# Varying a minibinder against translationally-controlled tumor protein

The target is the translationally-controlled tumor protein homolog from Labeo rohita.

Target sequence: MIIYKDIITGDEMFSDIYKIKESENGMMIEVEGKMISRAEGEIDDALIGGNASAEVQDEGCESTTVSGVDIVLNHKLQETSYDKKSYTAYIKDYMKAVKAKLQEVAPDRVDPFMANAPAEVKKILGNIKNFQFFTGESMNPDGMIGLLDFREDGVTPYMLFFKDGLEIEKC

Starting binder sequence: LREWFKAVFEGFDNYDLDIIEWFALNASEELAKAHRDAIIEVIEEAKREGRPEDKEIIVRLEDLLRRLRAEIRRLERRRRRDQ

The predicted pose of the binder on its target:
């Protein structure tokens, strides 16, 4: 299993269980999810398997059903809000932090990042009203913000992340 | 670089300028020169159109251009020292 972590905070943002592709310019990772509902505290069936389901919740369960994007629920991403002004302030600091991290751990990425990131930021700012915004589990304001939008069908969610803001971990 | 030029010519506001300012002033020598050339073109286009709402943006772009030219000279001096 491959885990994609925020290179600034170490937060797990997503894994390789989703349909993942890069944007045409290679600056963004697009992660396709799905809308789900699950009982609060329910564990992914793929991990547990049907064999362990012999236990019956017999109290008429007060368990709250949680609904949302599987990426958000699985990785405990935390919704926040931005407008054009606040996102501009945030992204300036974030871009500085990513550049600094790249200088340390991947110096050959610095020039391509600096060349291509401005266009992506402008696209985000021009579409700011259509995104929902998510931090990692830690809610660290210095970390990356995942962007949520929906496909043309209105029901298929996908999230965008800056590729250079992620590092992989094999587990 | 080409996507940067396209984005700039499609529309430009104070938030776009805030972003471009940091990237231009912190770029490598080659990229900083590309920003300089693009900023010159944006200023020329904005002046040709003559829209009143662009007056403040033009002043900011001209200030950025002066600062960017100074930064390019510093980068050129550094490169020559390192040769």
């Amino acid at each position: 299993m491959i885990i994609y972590k925020d290179i600034i905070t170490g937060d797990e943002m997503f894994s390789d269980i989703y349909k993942i592709k890069e944007s045409e310019n290679g600056m963004m990772i697009e992660v396709e999810g799905k809308m789900i509902s699950r009982a609060e505290g329910e564990i992914d069936d793929a991990l547990i398997g049907g064999n362990a389901s012999a236990e019956v919740q017999d109290e008429g369960c007060e368990s709250t059903t949680v609904s949302g994007v599987d990426i958000v629920l699985n990785h405990k991403l935390q919704e926040t809000s931005y407008d054009k002004k606040s996102y501009t302030a945030y992204i300036k600091d974030y871009m500085k932090a990513v550049k600094a991290k790249l200088q340390e751990v991947a110096p050959d990425r610095v020039d391509p990042f600096m060349a291509n990131a401005p266009a992506e930021v402008k696209k985000i700012l021009g579409n700011i009203k259509n995104f929902q915004f998510f931090t990692g589990e830690s809610m660290n304001p210095d970390g990356m913000i995942g962007l949520l939008d929906f496909r043309e069908d209105g029901v298929t969610p996908y999230m965008l992340f800056f590729k250079d803001g992620l590092e992989i971990e094999k587990c | 670089l080409r996507e940067w030029f396209k984005a700039v010519f499609e529309g430009f506001d104070n938030y776009d300028l805030d972003i471009i300012e940091w990237f231009a002033l912190n770029a490598s020598e080659e990229l900083a020169k590309a920003h300089r050339d693009a900023i010159i073109e944006v200023i020329e286009e904005a002046k040709r159109e003559g829209r009143p709402e662009d007056k403040e943006i033009i002043v900011r772009l001209e200030d950025l251009l002066r600062r960017l030219r100074a930064e390019i000279r510093r980068l050129e001096r550094r490169r020559r020292r390192d040769q």

All structures and outcomes here reflect how a predictive model sees the interface; none is measured in a lab.

## Round 1: W22E

W22E is predicted to weaken binding. The tryptophan, on binder helix 2, lies across target M95, K96, K99 and M114. Glutamate reaches target K92 and forms a salt bridge with K96 but leaves both methionines, suggesting that a charge pair cannot replace broad nonpolar contact here.

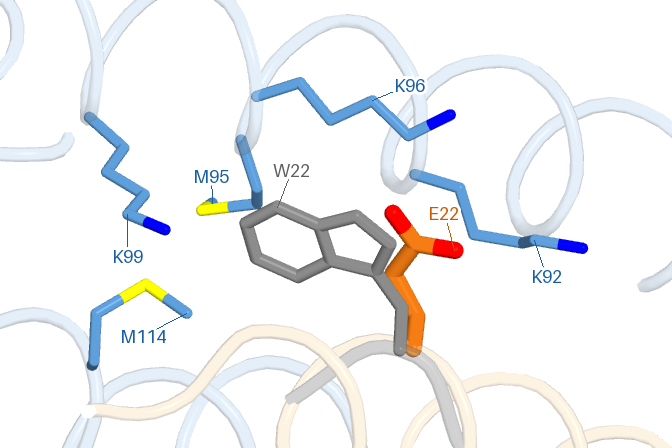
W22E, with the old side chain in gray, the new one in orange and target K92, M95, K96, K99 and M114 in blue. In every panel, a dashed line is a polar contact in that particular model; only those that persist from model to model count as bonds in the text.

## Round 2: W4A+A7E+A27G

W4A+A7E+A27G ranks about level with the start, which remains the running best. On binder helix 1, position 4 gives up target P118, and E7 trades packing against target K122 for a backbone hydrogen bond. Loop position 27 still only grazes target M114. Binder D16 loses K122, but F5 and V8 settle against target A115, P118 and A119, perhaps offsetting the losses.

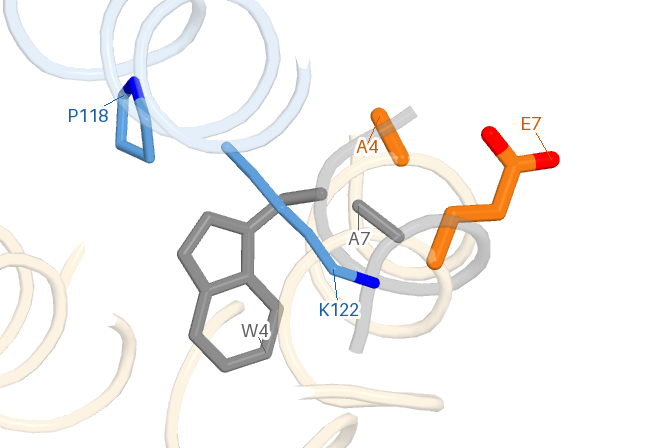
W4A and A7E beside target P118 and K122.

## Round 3: D13W+Y15W+N26D

D13W+Y15W+N26D is a large predicted loss. Originally, binder D13 pairs with target K84, Y15 rests against K84, K85 and T88, and N26 makes a backbone hydrogen bond to K99. With these residues in and beside helix 2 replaced, the binder cannot be placed reliably, and no single substitution can be blamed.

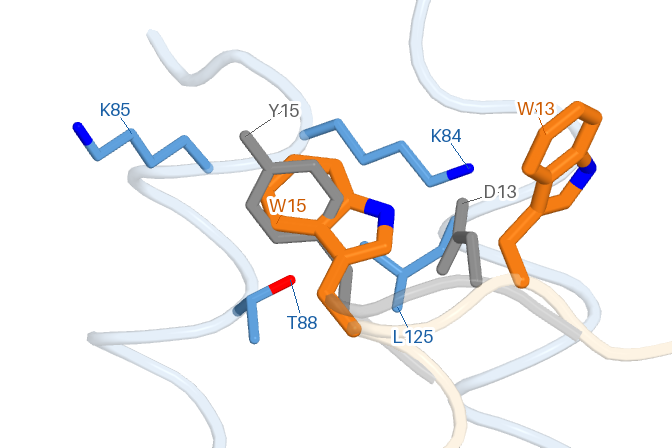
Y15W and D13W with target K84, K85, T88 and L125.

## Round 4: F12Y

F12Y ranks far lower than the running best. This binder loop position goes from having no persistent contact to brushing target K122. Elsewhere, binder S28 gains a hydrogen bond to target D111, and W22 loses target K99. Tyrosine adds only a hydroxyl, and these modest shifts do not explain so large a drop.

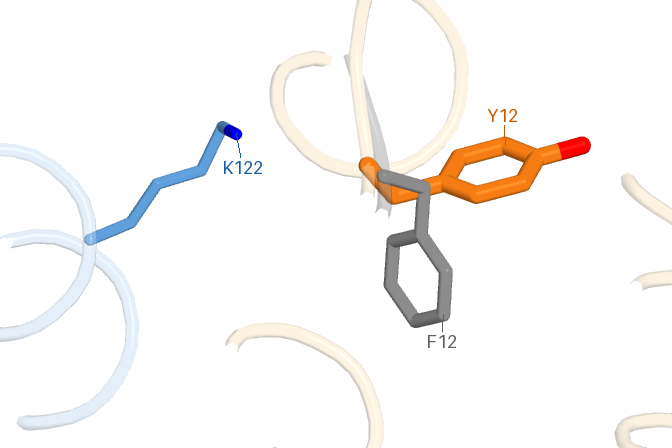
F12Y near target K122.

## Round 5: G11D

With G11D, predicted affinity is lower. The binder loop keeps its backbone hydrogen bond to target K122, although binder D16 no longer presses against that lysine. Glycine allows backbone angles that other residues adopt less easily, so aspartate may strain the turn.

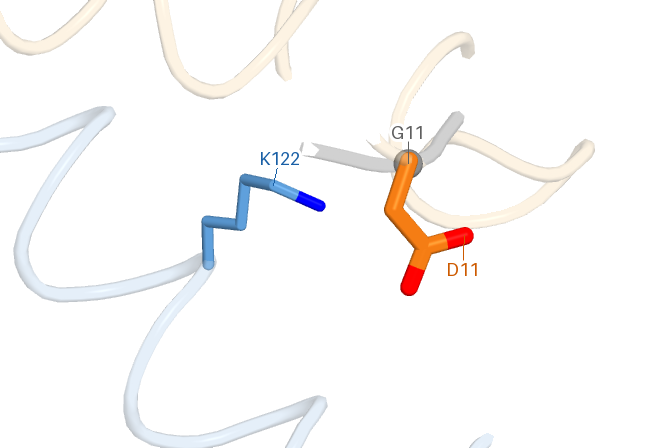
G11D next to target K122.

## Round 6: W4Q+E10R+I19V

W4Q+E10R+I19V is predicted to strengthen binding and becomes the running best. Where binder W4 leaned on target P118, glutamine hydrogen-bonds to N116 and the backbone of A115. In the binder loop, R10 makes a backbone hydrogen bond to target K122 that E10 lacked. On helix 2, V19 retains target T88, K92 and V121 and adds I91.

Binder F5, A7 and V8 also gain contacts with target A115, K122 and P118 respectively, while D16 loses its salt bridge. Helix 1 may be better seated, but the three substitutions share the credit.

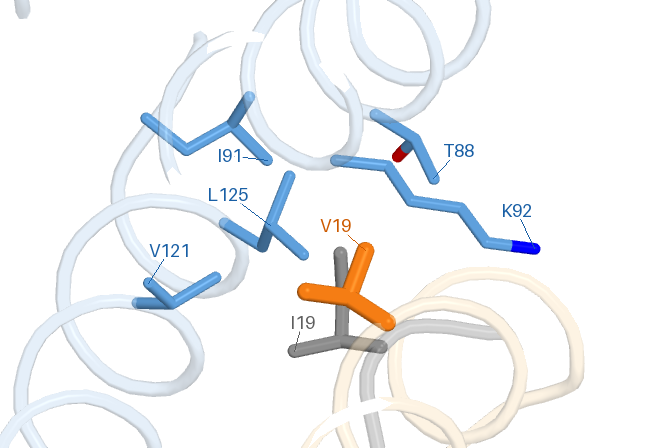
I19V among target T88, I91, K92, V121 and L125.

## Round 7: F12Y+D16N+N26V

F12Y+D16N+N26V is far inferior to the new running best by the score. Binder Y12 stays off the target, N16 only skims target K122 and L125, and V26 preserves the backbone hydrogen bond to target K99. The contacts offer little explanation. F12Y is a suspect given round 4, but it is not isolated here.

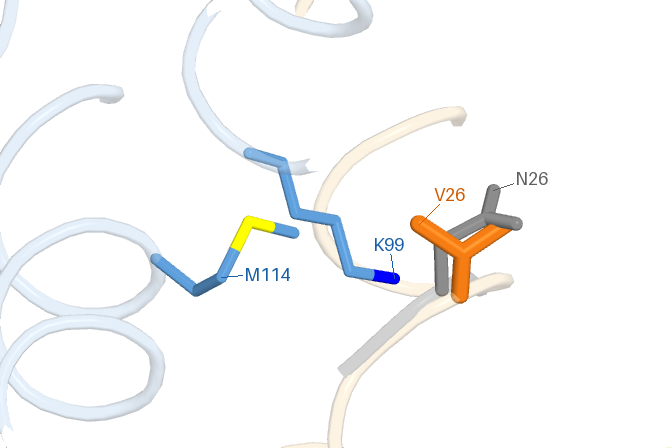
N26V with target K99 and M114.

## Round 8: F12W

F12W leaves predicted affinity about unchanged and is not kept. Neither ring holds a lasting contact with the target, while binder D16 gains target L125 and V19 loses target T88. Since the loop tolerates a larger ring, bulk alone is unlikely to explain the tyrosine result.

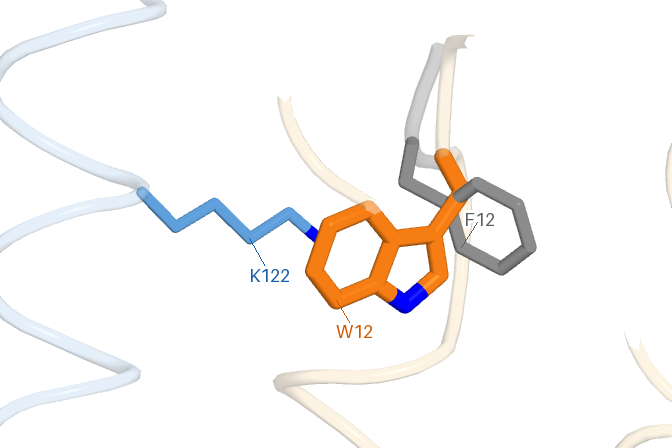
F12W near target K122.

## Round 9: Q4W+A7D+V8D

Q4W+A7D+V8D is predicted to weaken binding greatly. Binder W4 meets target P118 and A119 but forfeits the glutamine's hydrogen bonds. Both aspartates disengage, taking away backbone bonds to target K122 and the valine's packing, and binder F5 and R10 lose their contacts too. Carboxylates are costly to bury, which may make them a poor match for this largely nonpolar patch.

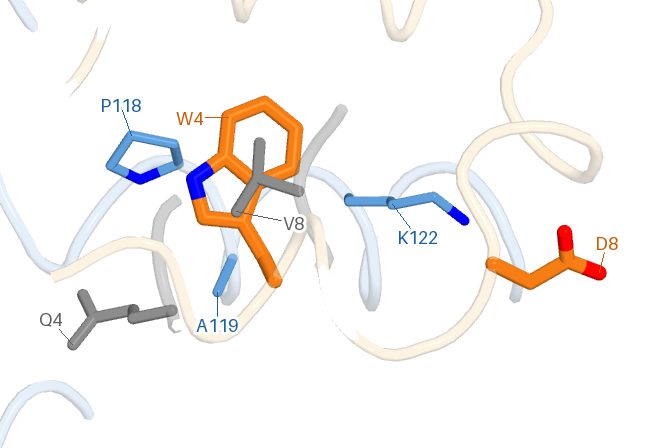
Q4W and V8D with target P118, A119 and K122, the old binder overlaid on the new pose.

## Round 10: F5V

F5V ranks far lower. The phenylalanine on binder helix 1 covers target A115, which the shorter valine fails to hold. Binder Q4 and A7 also lose their hydrogen bonds, so the ring probably helps position the whole helix. A restored salt bridge from binder D16 to target K122 does not compensate.

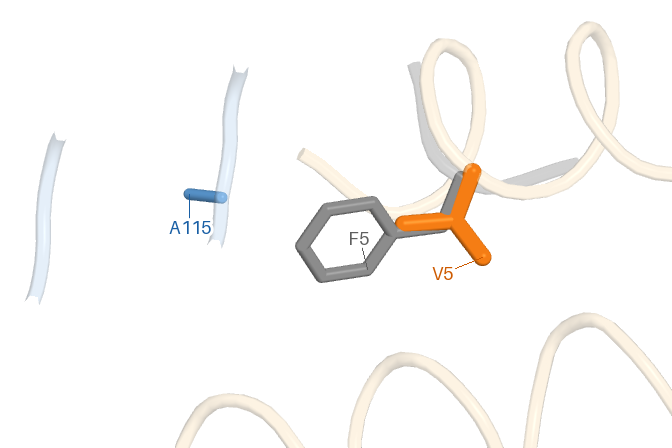
F5V beside target A115.

## Round 11: F23K

F23K brings a large predicted loss. From binder helix 2, phenylalanine nestles among target M95, M114, A117 and P118. With lysine, no dependable binding arrangement emerges. The likely reason is that a flexible, charged side chain cannot stand in for a ring in this hydrophobic pocket.

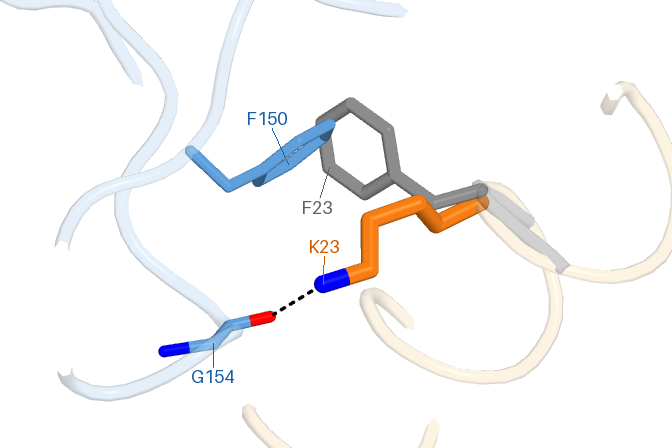
F23K with target F150 and G154, the old binder superimposed on the new pose.

## Round 12: S28Y

Predicted affinity is much lower with S28Y. In the running best, this binder loop serine hydrogen-bonds to target D111, whereas tyrosine merely rests against it. Binder Q4 and A7 lose their hydrogen bonds as V8 and D16 gain contacts with target K122, hinting that the bulky ring shifts the binder.

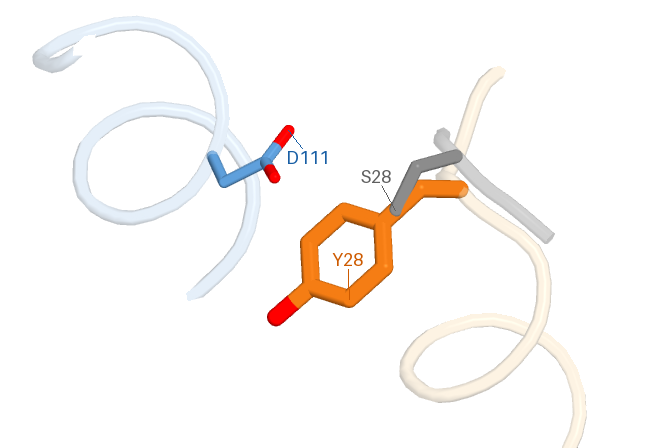
S28Y next to target D111.

## Round 13: Q4I+V8W+Y15D

Q4I+V8W+Y15D ranks far below the running best. Binder I4 has no amide to bond with target A115 and N116. W8 still covers target P118 and A119 but drops the backbone bond to K122, and D15 keeps only target T88, giving up K84 and K85. Binder D16 gains salt bridges to target K84 and K122, yet the losses across both helices apparently outweigh them.

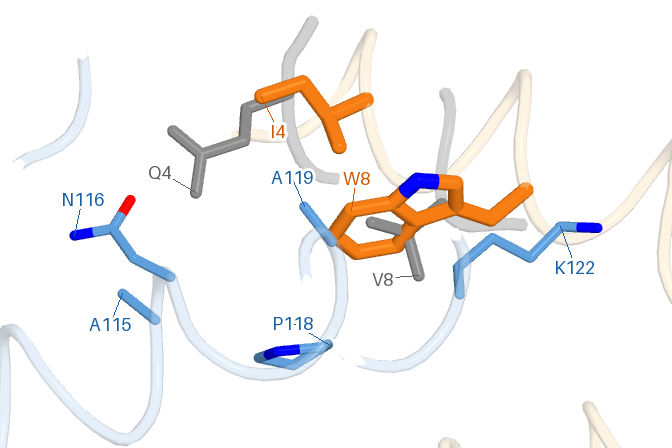
V8W and Q4I with target A115, N116, P118, A119 and K122.

## Round 14: F9D

F9D is inferior by the score. The phenylalanine on binder helix 1 hardly reaches target K122, and aspartate makes no stable contact. Even so, binder Q4 swaps its hydrogen bonds for packing against target P118, and F5 leaves target A115. The ring may support helix 1 from within the binder.

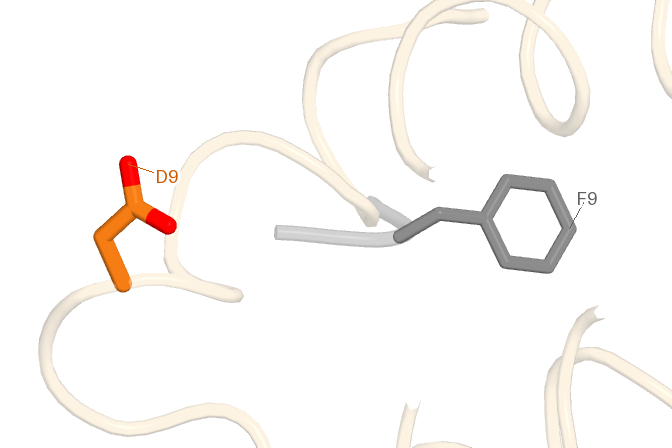
F9D, with the old binder overlaid on the new pose and no target residue near enough to draw.

## Round 15: V8Q

V8Q ranks about the same and is not carried forward. Glutamine keeps the backbone hydrogen bond to target K122 but gives up the valine's packing with P118 and A119. Binder V19 loses target T88 and I91, while G11 bonds to K122 and D18 forms a salt bridge with target K92. These changes seem to cancel.

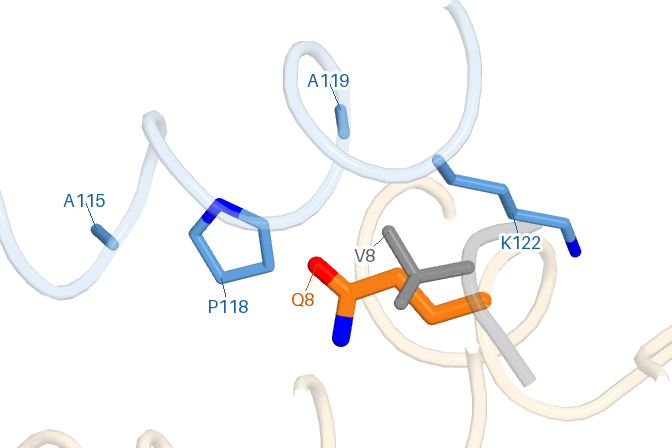
V8Q alongside target A115, P118, A119 and K122.

## Round 16: D16Q+I20L+R78E

D16Q+I20L+R78E is a predicted gain, and all three substitutions join the running best. On binder helix 2, D16 only grazed the target, but the longer, neutral glutamine lies against target K122 and L125 and hydrogen-bonds to the K122 backbone. Binder position 20 moves from K122 to target P118, a natural nonpolar partner for leucine. Position 78, on helix 4, stays out of the interface.

Binder G11 and D18 gain bonds to target K122 and K92, while V8 loses P118 and V19 loses T88. The helix 2 changes offer the readiest explanation, though neither is tested alone.

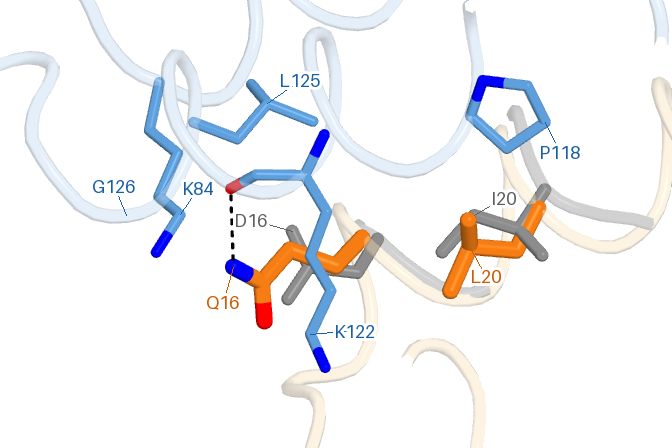
D16Q and I20L with target K84, P118, K122, L125 and G126.

## Round 17: F12V

F12V ranks higher and is kept. The binder's loop phenylalanine only brushed target K122, whereas valine sits against it. Binder V8 regains target P118 and W22 adds K92, although the recent G11 and D18 contacts disappear. A compact, branched side chain may fit this loop better, bearing in mind that tyrosine and tryptophan were tried in different backgrounds.

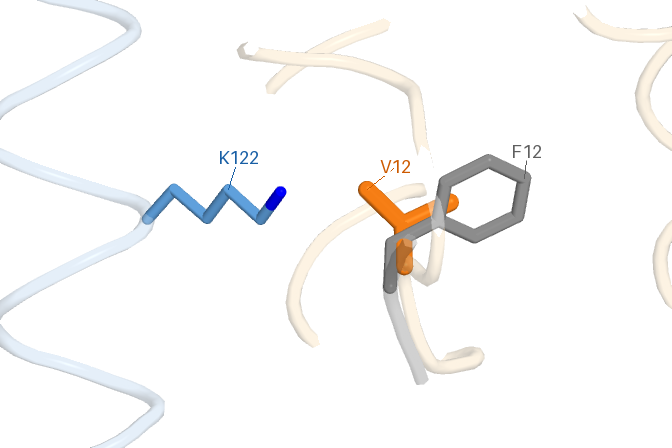
F12V beside target K122.

## The overall best design

The best design carries W4Q+E10R+F12V+D16Q+I19V+I20L+R78E. It ranks far higher than the start, and its interface is predicted with confidence.

Final binder sequence: LREQFKAVFRGVDNYQLDVLEWFALNASEELAKAHRDAIIEVIEEAKREGRPEDKEIIVRLEDLLRRLRAEIRRLERERRRDQ

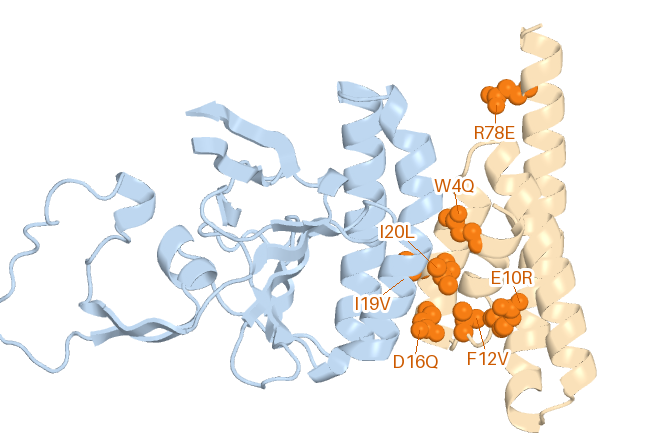
The final complex, with the target in pale blue, the binder in pale orange and side chains that differ from the start as orange spheres.

## What this target wants from a binder

The predictions favor aromatic anchors on binder helix 2: W22 and F23 over the patch around target M95 and M114, and Y15 against target K84, K85 and T88. Aliphatic V19 and L20 fill in nearby, and neutral Q16 reaches the backbone of target K122, though the evidence for positions 15, 16, 19 and 20 comes from combined substitutions.

On binder helix 1, they favor F5 against target A115, a ring at position 9, and Q4 hydrogen-bonding to target A115 and N116. Position 8 accepts valine or glutamine. In the binder's loops, the preferred residues are small: G11, V12 against target K122, and S28 bonding to target D111.

The predictions argue against charges in place of the binder's rings at 9, 22 and 23, aspartate at 11, valine at 5, and tyrosine at 12 or 28. Although the target site is rich in lysines, new salt bridges to them repeatedly fail to rescue variants that give up nonpolar packing or hydrogen bonds.